Biochemist: The target is a protein kinase domain-containing protein from leotiomyceta, possibly just one domain of it: MCLAERFWVISALSPEVMLKADWSYPVDIWNVGVMVWDLFEGRHLFYGNDPDGKGYSTRAHLAEVMGILGPPPLNMLQRGKRSHEFFTGDGKWKQDIEIPAGVSLELSEEMLEGTNKEMFIAFMRGMLQWRPEDRKTAKDLLQDPWLNG

The starting design is a 65-residue minibinder: SSQEKEYKEYLKKLEKELEREEKNPNGDEEYIIFLKLLIVLIKFVLKRWEERRKEREEKEKEKKQ

Structure prediction before any mutation:
Amino acid sequence: MCLAERFWVISALSPEVMLKADWSYPVDIWNVGVMVWDLFEGRHLFYGNDPDGKGYSTRAHLAEVMGILGPPPLNMLQRGKRSHEFFTGDGKWKQDIEIPAGVSLELSEEMLEGTNKEMFIAFMRGMLQWRPEDRKTAKDLLQDPWLNG
Amino acid sequence: SSQEKEYKEYLKKLEKELEREEKNPNGDEEYIIFLKLLIVLIKFVLKRWEERRKEREEKEKEKKQ
Repeated sequence: MCLAERFWVISALSPEVMLKADWSYPVDIWNVGVMVWDLFEGRHLFYGNDPDGKGYSTRAHLAEVMGILGPPPLNMLQRGKRSHEFFTGDGKWKQDIEIPAGVSLELSEEMLEGTNKEMFIAFMRGMLQWRPEDRKTAKDLLQDPWLNG
Repeated sequence: SSQEKEYKEYLKKLEKELEREEKNPNGDEEYIIFLKLLIVLIKFVLKRWEERRKEREEKEKEKKQ
């Protein structure tokens, strides 16, 4: 059972949920990653505030993800029932808003340094991946150096 | 601090959910493992957040000296 249906009322939607692709427990790993970031940093990684001033939108949220992760793999887009609303058939962004430039997990983390920063960022990248299959499992995360160091 | 309080309340809900699922004869073992991960991780990140906050406060005190 996916925790997004029971516990994730915080609007940290995974890419596959936003694109209406089939999902499984890796959806919860994405949500865990966003939770860790938000709790540890004291601010959201993704806000989804649309530049049109009308609040949250899926296109704004996806644009923020693209700014941090880069473009999604084509085989990820092929799974989503809503992918055609946001991307062309060859994976190009088609929404009329800008992808944030000059952003990264590394630039967003300003207090940690050196190896501690590298371990934290690696831990976050293990969870924040476009494709669910690229995300670490719960078992893997329990063994992560940042969590155990 | 309101975000920290919110996650502490969430942690209590997760602990109650874990207890309920462990007593469920039809409990989903993968779900139980995931609840355990989430509980451990929230506790760990709250501790790390406190350490990071103290480092920020110490840097701020050094600038005022």

What is the site like?

Structural biologist: It is largely helical and hydrophobic, including target F7, V32, V36, L39, F40, L142, W146 and L147. The binder's second helix lays F34, L37, L38, L41, F44 and V45 against it, with the first helix alongside. All structures and binding effects here are predictions, not experimental findings. Each trial is compared with the template, the best design so far.

Biochemist: Characterise the effect of E6D on binding.

Structural biologist: Predicted binding is essentially unaltered. Neither acidic side chain at this first-helix position makes steady contact with the target, so the template stays.

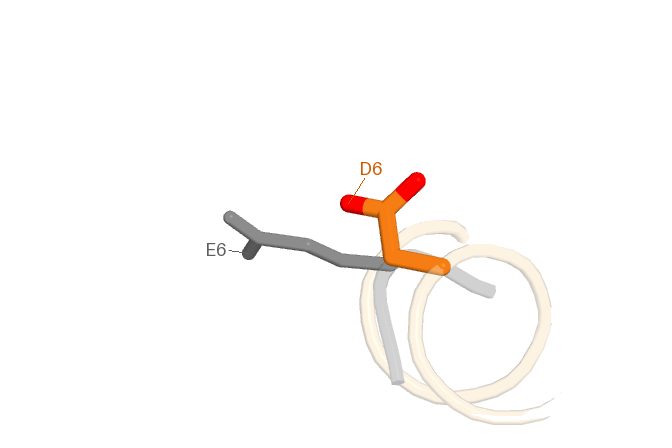
E6D, with no target residue near enough to draw; close-ups show old side chains in gray, new ones in orange and target residues in blue. Each close-up shows one of several predicted models, with close polar atoms joined by dashes; the description keeps to bonds found in a majority of the models.

Biochemist: True or false: F34M with L38I changes binding very little.

Structural biologist: True, as modelled. Methionine keeps the phenylalanine's contacts with target D28 and I29, gives up L3 and V32, and reaches A138. Isoleucine, like leucine, rests on target W8, V32 and M35. Both swaps preserve hydrophobic character, and neither is kept.

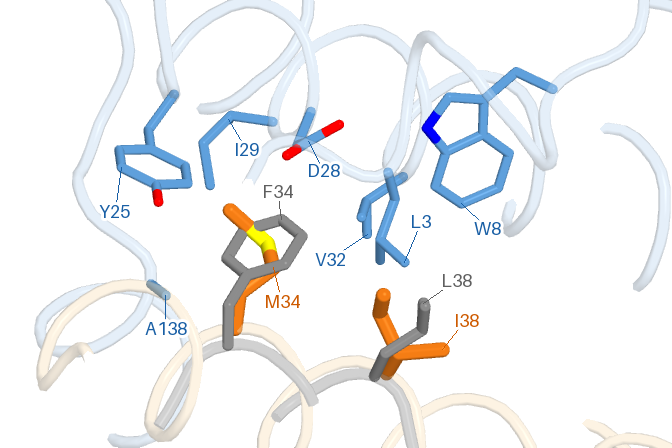
F34M and L38I, with target L3, W8, Y25, D28, I29, V32 and A138.

Biochemist: What is the expected outcome of Q3L?

Structural biologist: Probably unchanged binding. Leucine cannot make the glutamine's hydrogen bond to the backbone of target D38, and binder L46 also leaves target L39. Those contacts seem dispensable, and the template stands.

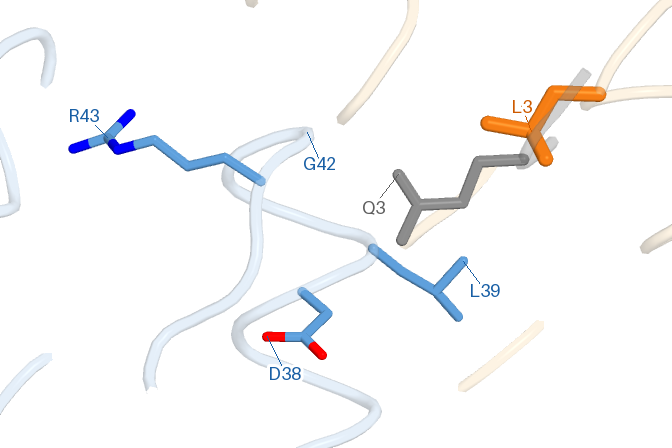
Q3L, with target D38, L39, G42 and R43.

Biochemist: Characterise the effect of Y10F with V45I.

Structural biologist: Computed binding holds level, so neither carries forward. The ring at binder position 10 still meets target F7 without its hydroxyl. Isoleucine at 45 retains target L39 but loses the valine's contacts with V36 and F40.

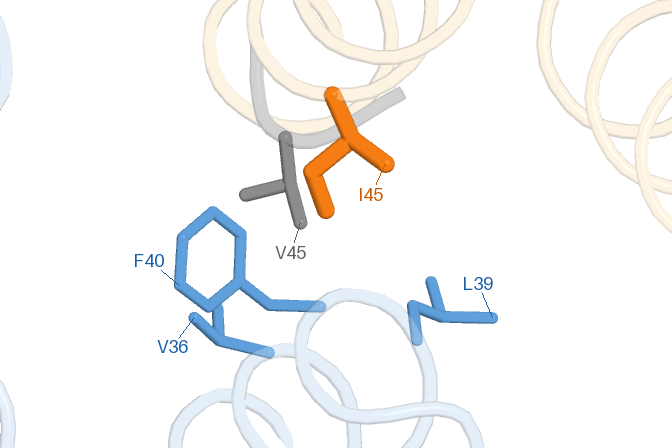
V45I, with target V36, L39 and F40.

Biochemist: True or false: R20E with R56Y makes little difference.

Structural biologist: True in the prediction. Binder position 20 has no stable contact with either charge. R56 only grazes target M111, and tyrosine finds no lasting partner. The template is unchanged.

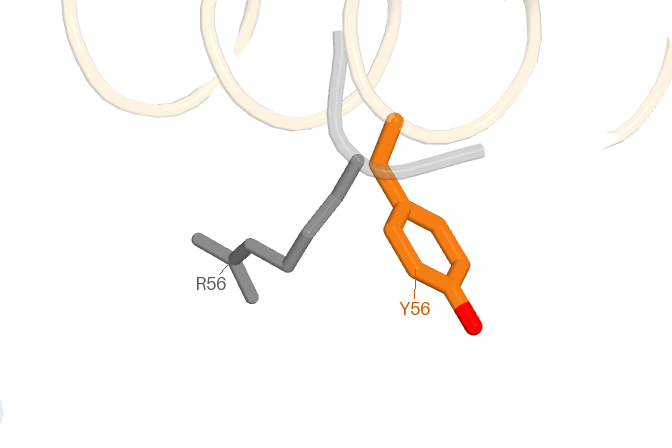
R56Y, with the old binder laid onto the new pose and no target residue near enough to draw.

Biochemist: What should we expect from R20A with K59R?

Structural biologist: Probably the same binding, and both are dropped. Position 20 remains off the interface, while the longer arginine at 59 just brushes target M111. Binder F34 loses target L3, at no apparent net cost.

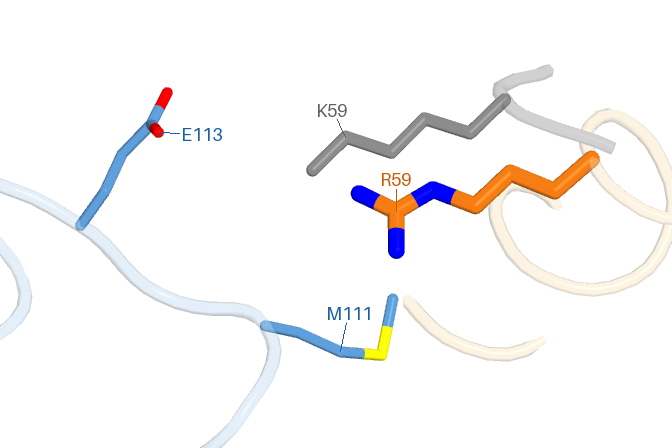
K59R, with target M111 and E113.

Biochemist: Characterise the effect of Y31D.

Structural biologist: Neutral, by prediction, so tyrosine stays. It lies against target L3 and hydrogen-bonds to R6, whereas aspartate only skims M1 and Y25. Target Y25 gains a backbone hydrogen bond from binder E30 and packing from binder F34, which may compensate.

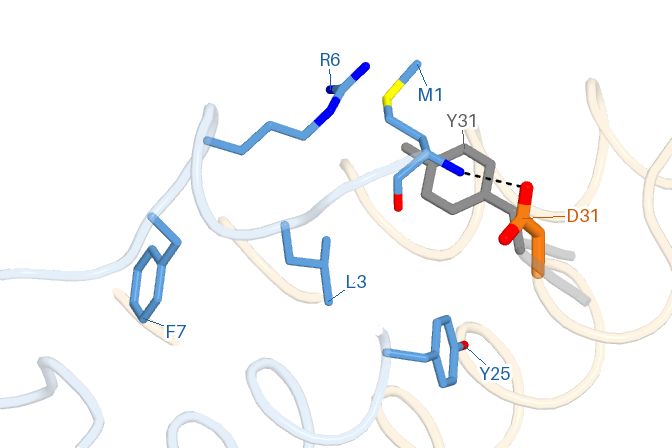
Y31D, with target M1, L3, R6, F7 and Y25.

Biochemist: True or false: L14T leaves binding much as it is.

Structural biologist: True, as computed. The leucine hardly reaches target F7, so the smaller, polar threonine has little to lose. Binder L46 again slips off target L39. The swap is not kept.

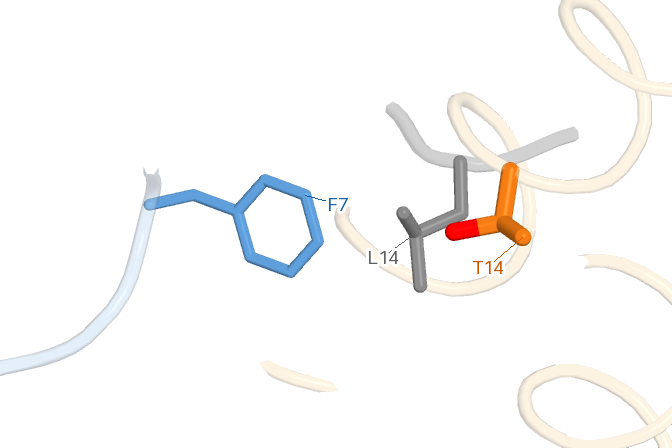
L14T, with target F7.

Biochemist: What is the expected outcome of R52K?

Structural biologist: Probably unchanged binding, so arginine remains. It forms salt bridges with target E41 and E109 and lies on F40 and M111, while lysine merely grazes M111. Binder W49 replaces L46 against target L39. The salt bridges may be worth little, as is common for exposed ones.

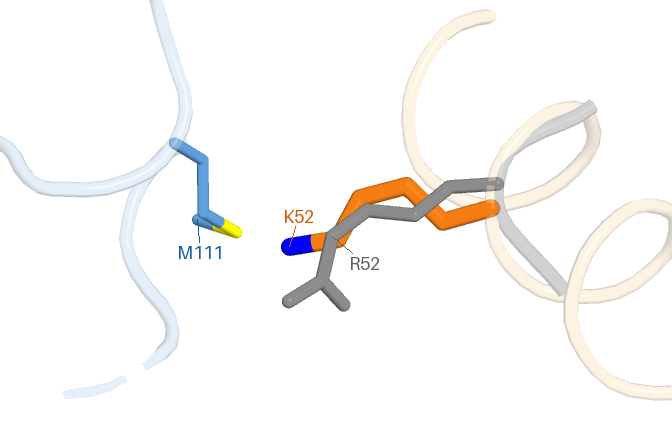
R52K, with target M111 and the old binder laid onto the new pose.

Biochemist: Characterise the effect of E17R with F44I.

Structural biologist: Predicted binding improves greatly, and this becomes the template. Position 17 loses its salt bridge to target R6 and gains no steady partner. Phenylalanine at 44 touches target W146 and L147, but isoleucine only L147. The pose shifts: binder W49 settles on target L39, binder Y7 and I42 leave target M35, and binder V45 leaves target F40. The new seating may matter more than any single contact, and neither swap can be credited alone.

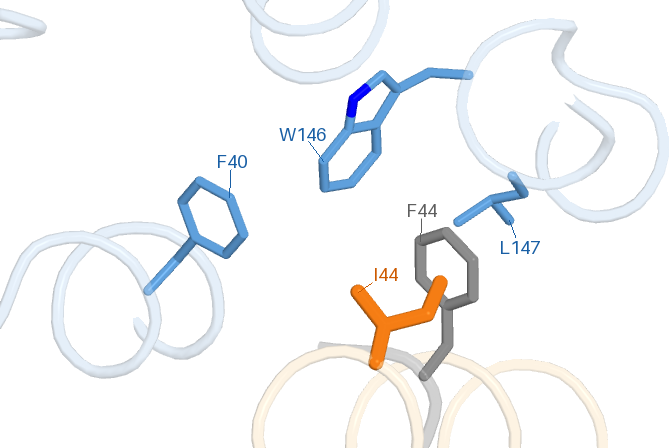
F44I, with target F40, W146 and L147.

Biochemist: True or false: Y10N changes binding very little.

Structural biologist: False; modelled binding deteriorates, so tyrosine stays. Its ring rests on target F7, and the small, polar asparagine loses that contact, which plausibly explains the drop.

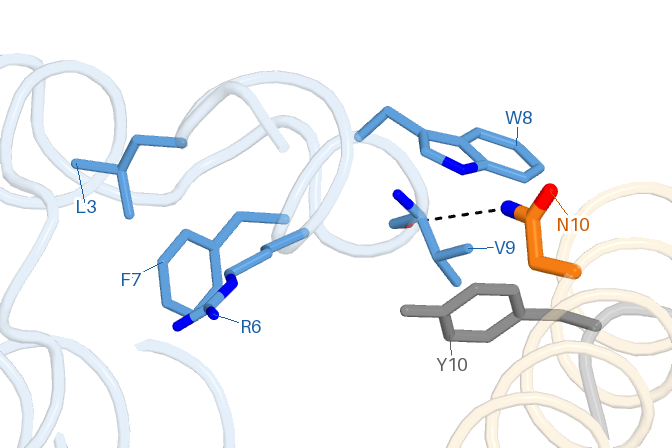
Y10N, with target L3, R6, F7, W8 and V9.

Biochemist: What is the expected outcome of F34R?

Structural biologist: Probably unchanged binding. Phenylalanine covers target L3, D28, I29 and V32, while arginine only brushes A138. The contacts don't explain why that loss is tolerated. The template keeps F34.

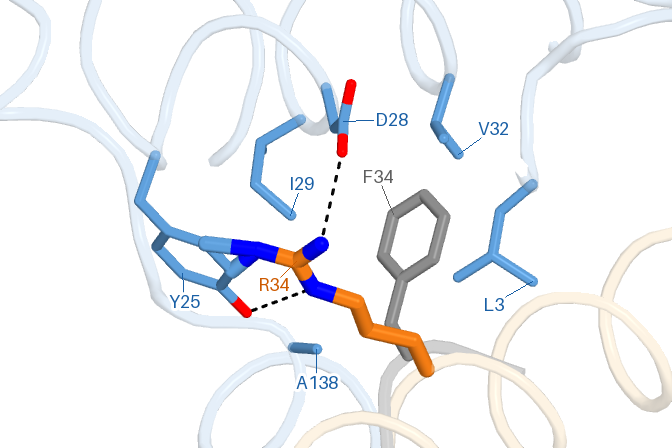
F34R, with target L3, Y25, D28, I29, V32 and A138.

Biochemist: Characterise the effect of I44T.

Structural biologist: Binding is predicted to suffer, so isoleucine stays. Threonine still touches target L147, but the pose moves. Binder Y7 and I42 return to target M35 and binder V40 meets target L142, while binder W49 loses its packing on target L39 and its hydrogen bond to that backbone. A hydroxyl may suit this greasy patch poorly.

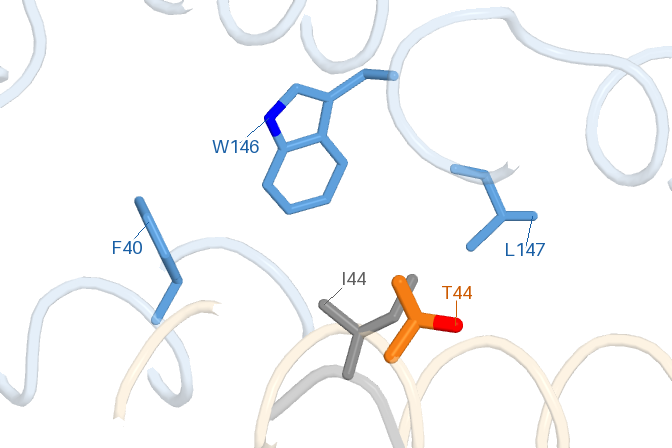
I44T, with target F40, W146 and L147.

Biochemist: True or false: Y7F has little effect on binding.

Structural biologist: False; computed binding deteriorates, and the swap is dropped. Phenylalanine keeps the tyrosine's contact with target L39 and adds target F7 and I10. That extra packing offers no explanation for the decline.

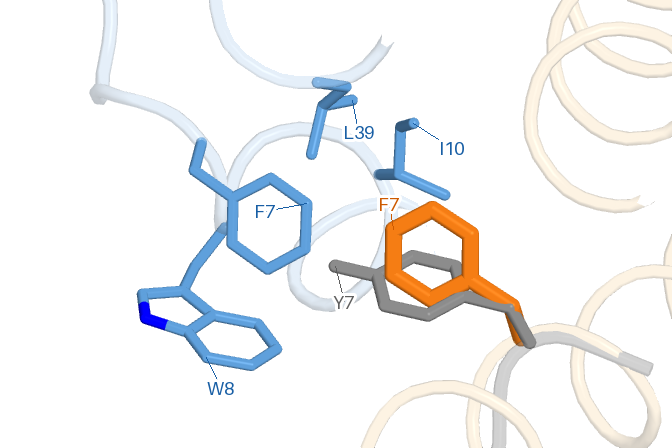
Y7F, with target F7, W8, I10 and L39 and the old binder laid onto the new pose.

Biochemist: What should we expect from Y10I?

Structural biologist: Probably diminished binding, so tyrosine stays. Isoleucine loses target F7, and the pose shifts. Asparagine also fares worse here, while phenylalanine is tolerated alongside V45I, suggesting that this position needs an aromatic ring rather than hydrophobicity alone.

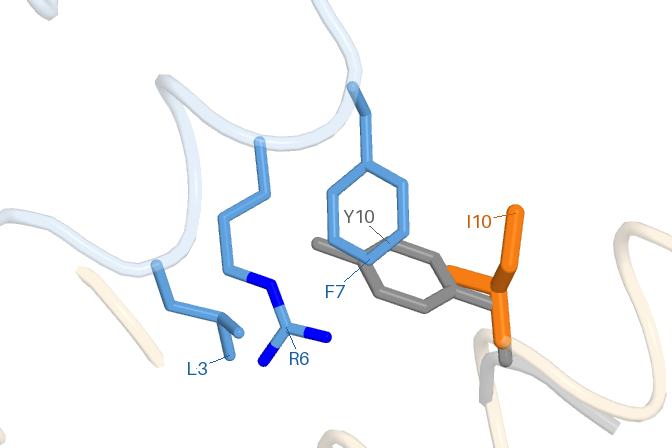
Y10I, with target L3, R6 and F7.

Biochemist: Characterise the effect of Y7L.

Structural biologist: Predicted binding improves, and the swap enters the template. Leucine gives up the tyrosine's contact with target L39 and makes no steady replacement. Perhaps a smaller side chain lets the helices sit more comfortably than either ring does, but the contacts don't establish that.

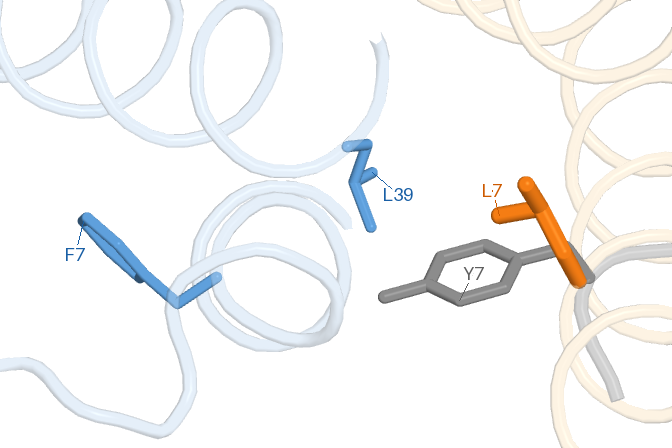
Y7L, with target F7 and L39.

Biochemist: True or false: I33D changes binding very little.

Structural biologist: False; modelled binding improves, and the swap is kept. Aspartate lies against target A138, K139 and L142, just as isoleucine does. Its negative charge may complement K139, although no salt bridge appears.

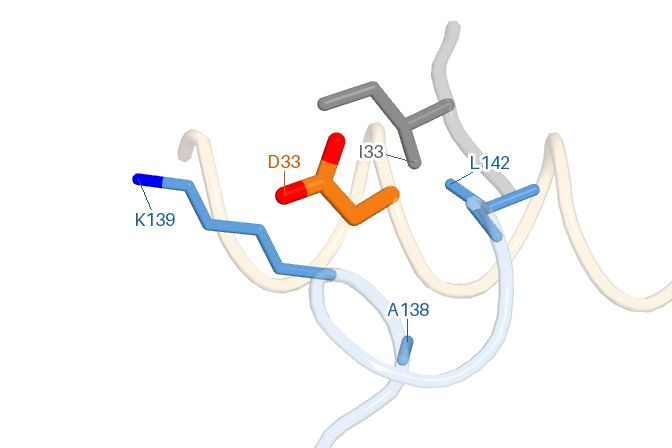
I33D, with target A138, K139 and L142.

Biochemist: Which design is best overall?

Structural biologist: The one carrying Y7L, E17R, I33D and F44I, which is predicted to bind far better than the start, with a confidently modelled interface: SSQEKELKEYLKKLEKRLEREEKNPNGDEEYIDFLKLLIVLIKIVLKRWEERRKEREEKEKEKKQ

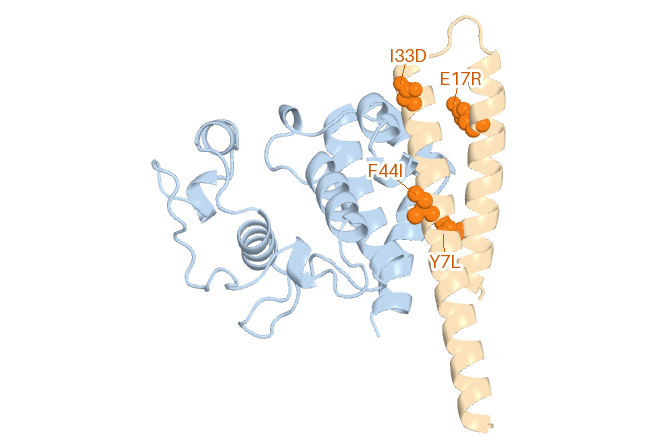
The final complex, with the target pale blue, the binder pale orange and side chains that differ from the start as orange spheres.

Biochemist: What does this target want from a binder?

Structural biologist: The predictions favor a hydrophobic face on the second helix. In the final model, binder L37 sits on target A138, L141 and L142, and binder L41 on target V36 and F123. Binder I44 meets target F40 and W146, while binder V45 and W49 cover target L39. Binder R48 and W49 also hydrogen-bond to the backbone of target F40 and L39, respectively. Positions 37, 41, 48 and 49 are never swapped, so their importance is inferred from contacts alone.

The final model also places binder Y10, F34 and L38 on target M18, and binder R17 and Y31 on target L19, so the partners seen in earlier poses are not fixed.

The favored side chains are an aromatic at binder position 10, leucine at 7, aspartate at 33 beside target K139, and isoleucine at 44, which arrives together with arginine at 17. Positions 31, 34 and 52 tolerate the swaps tried despite their contacts. The predictions argue against asparagine or isoleucine at 10, threonine at 44 and phenylalanine at 7.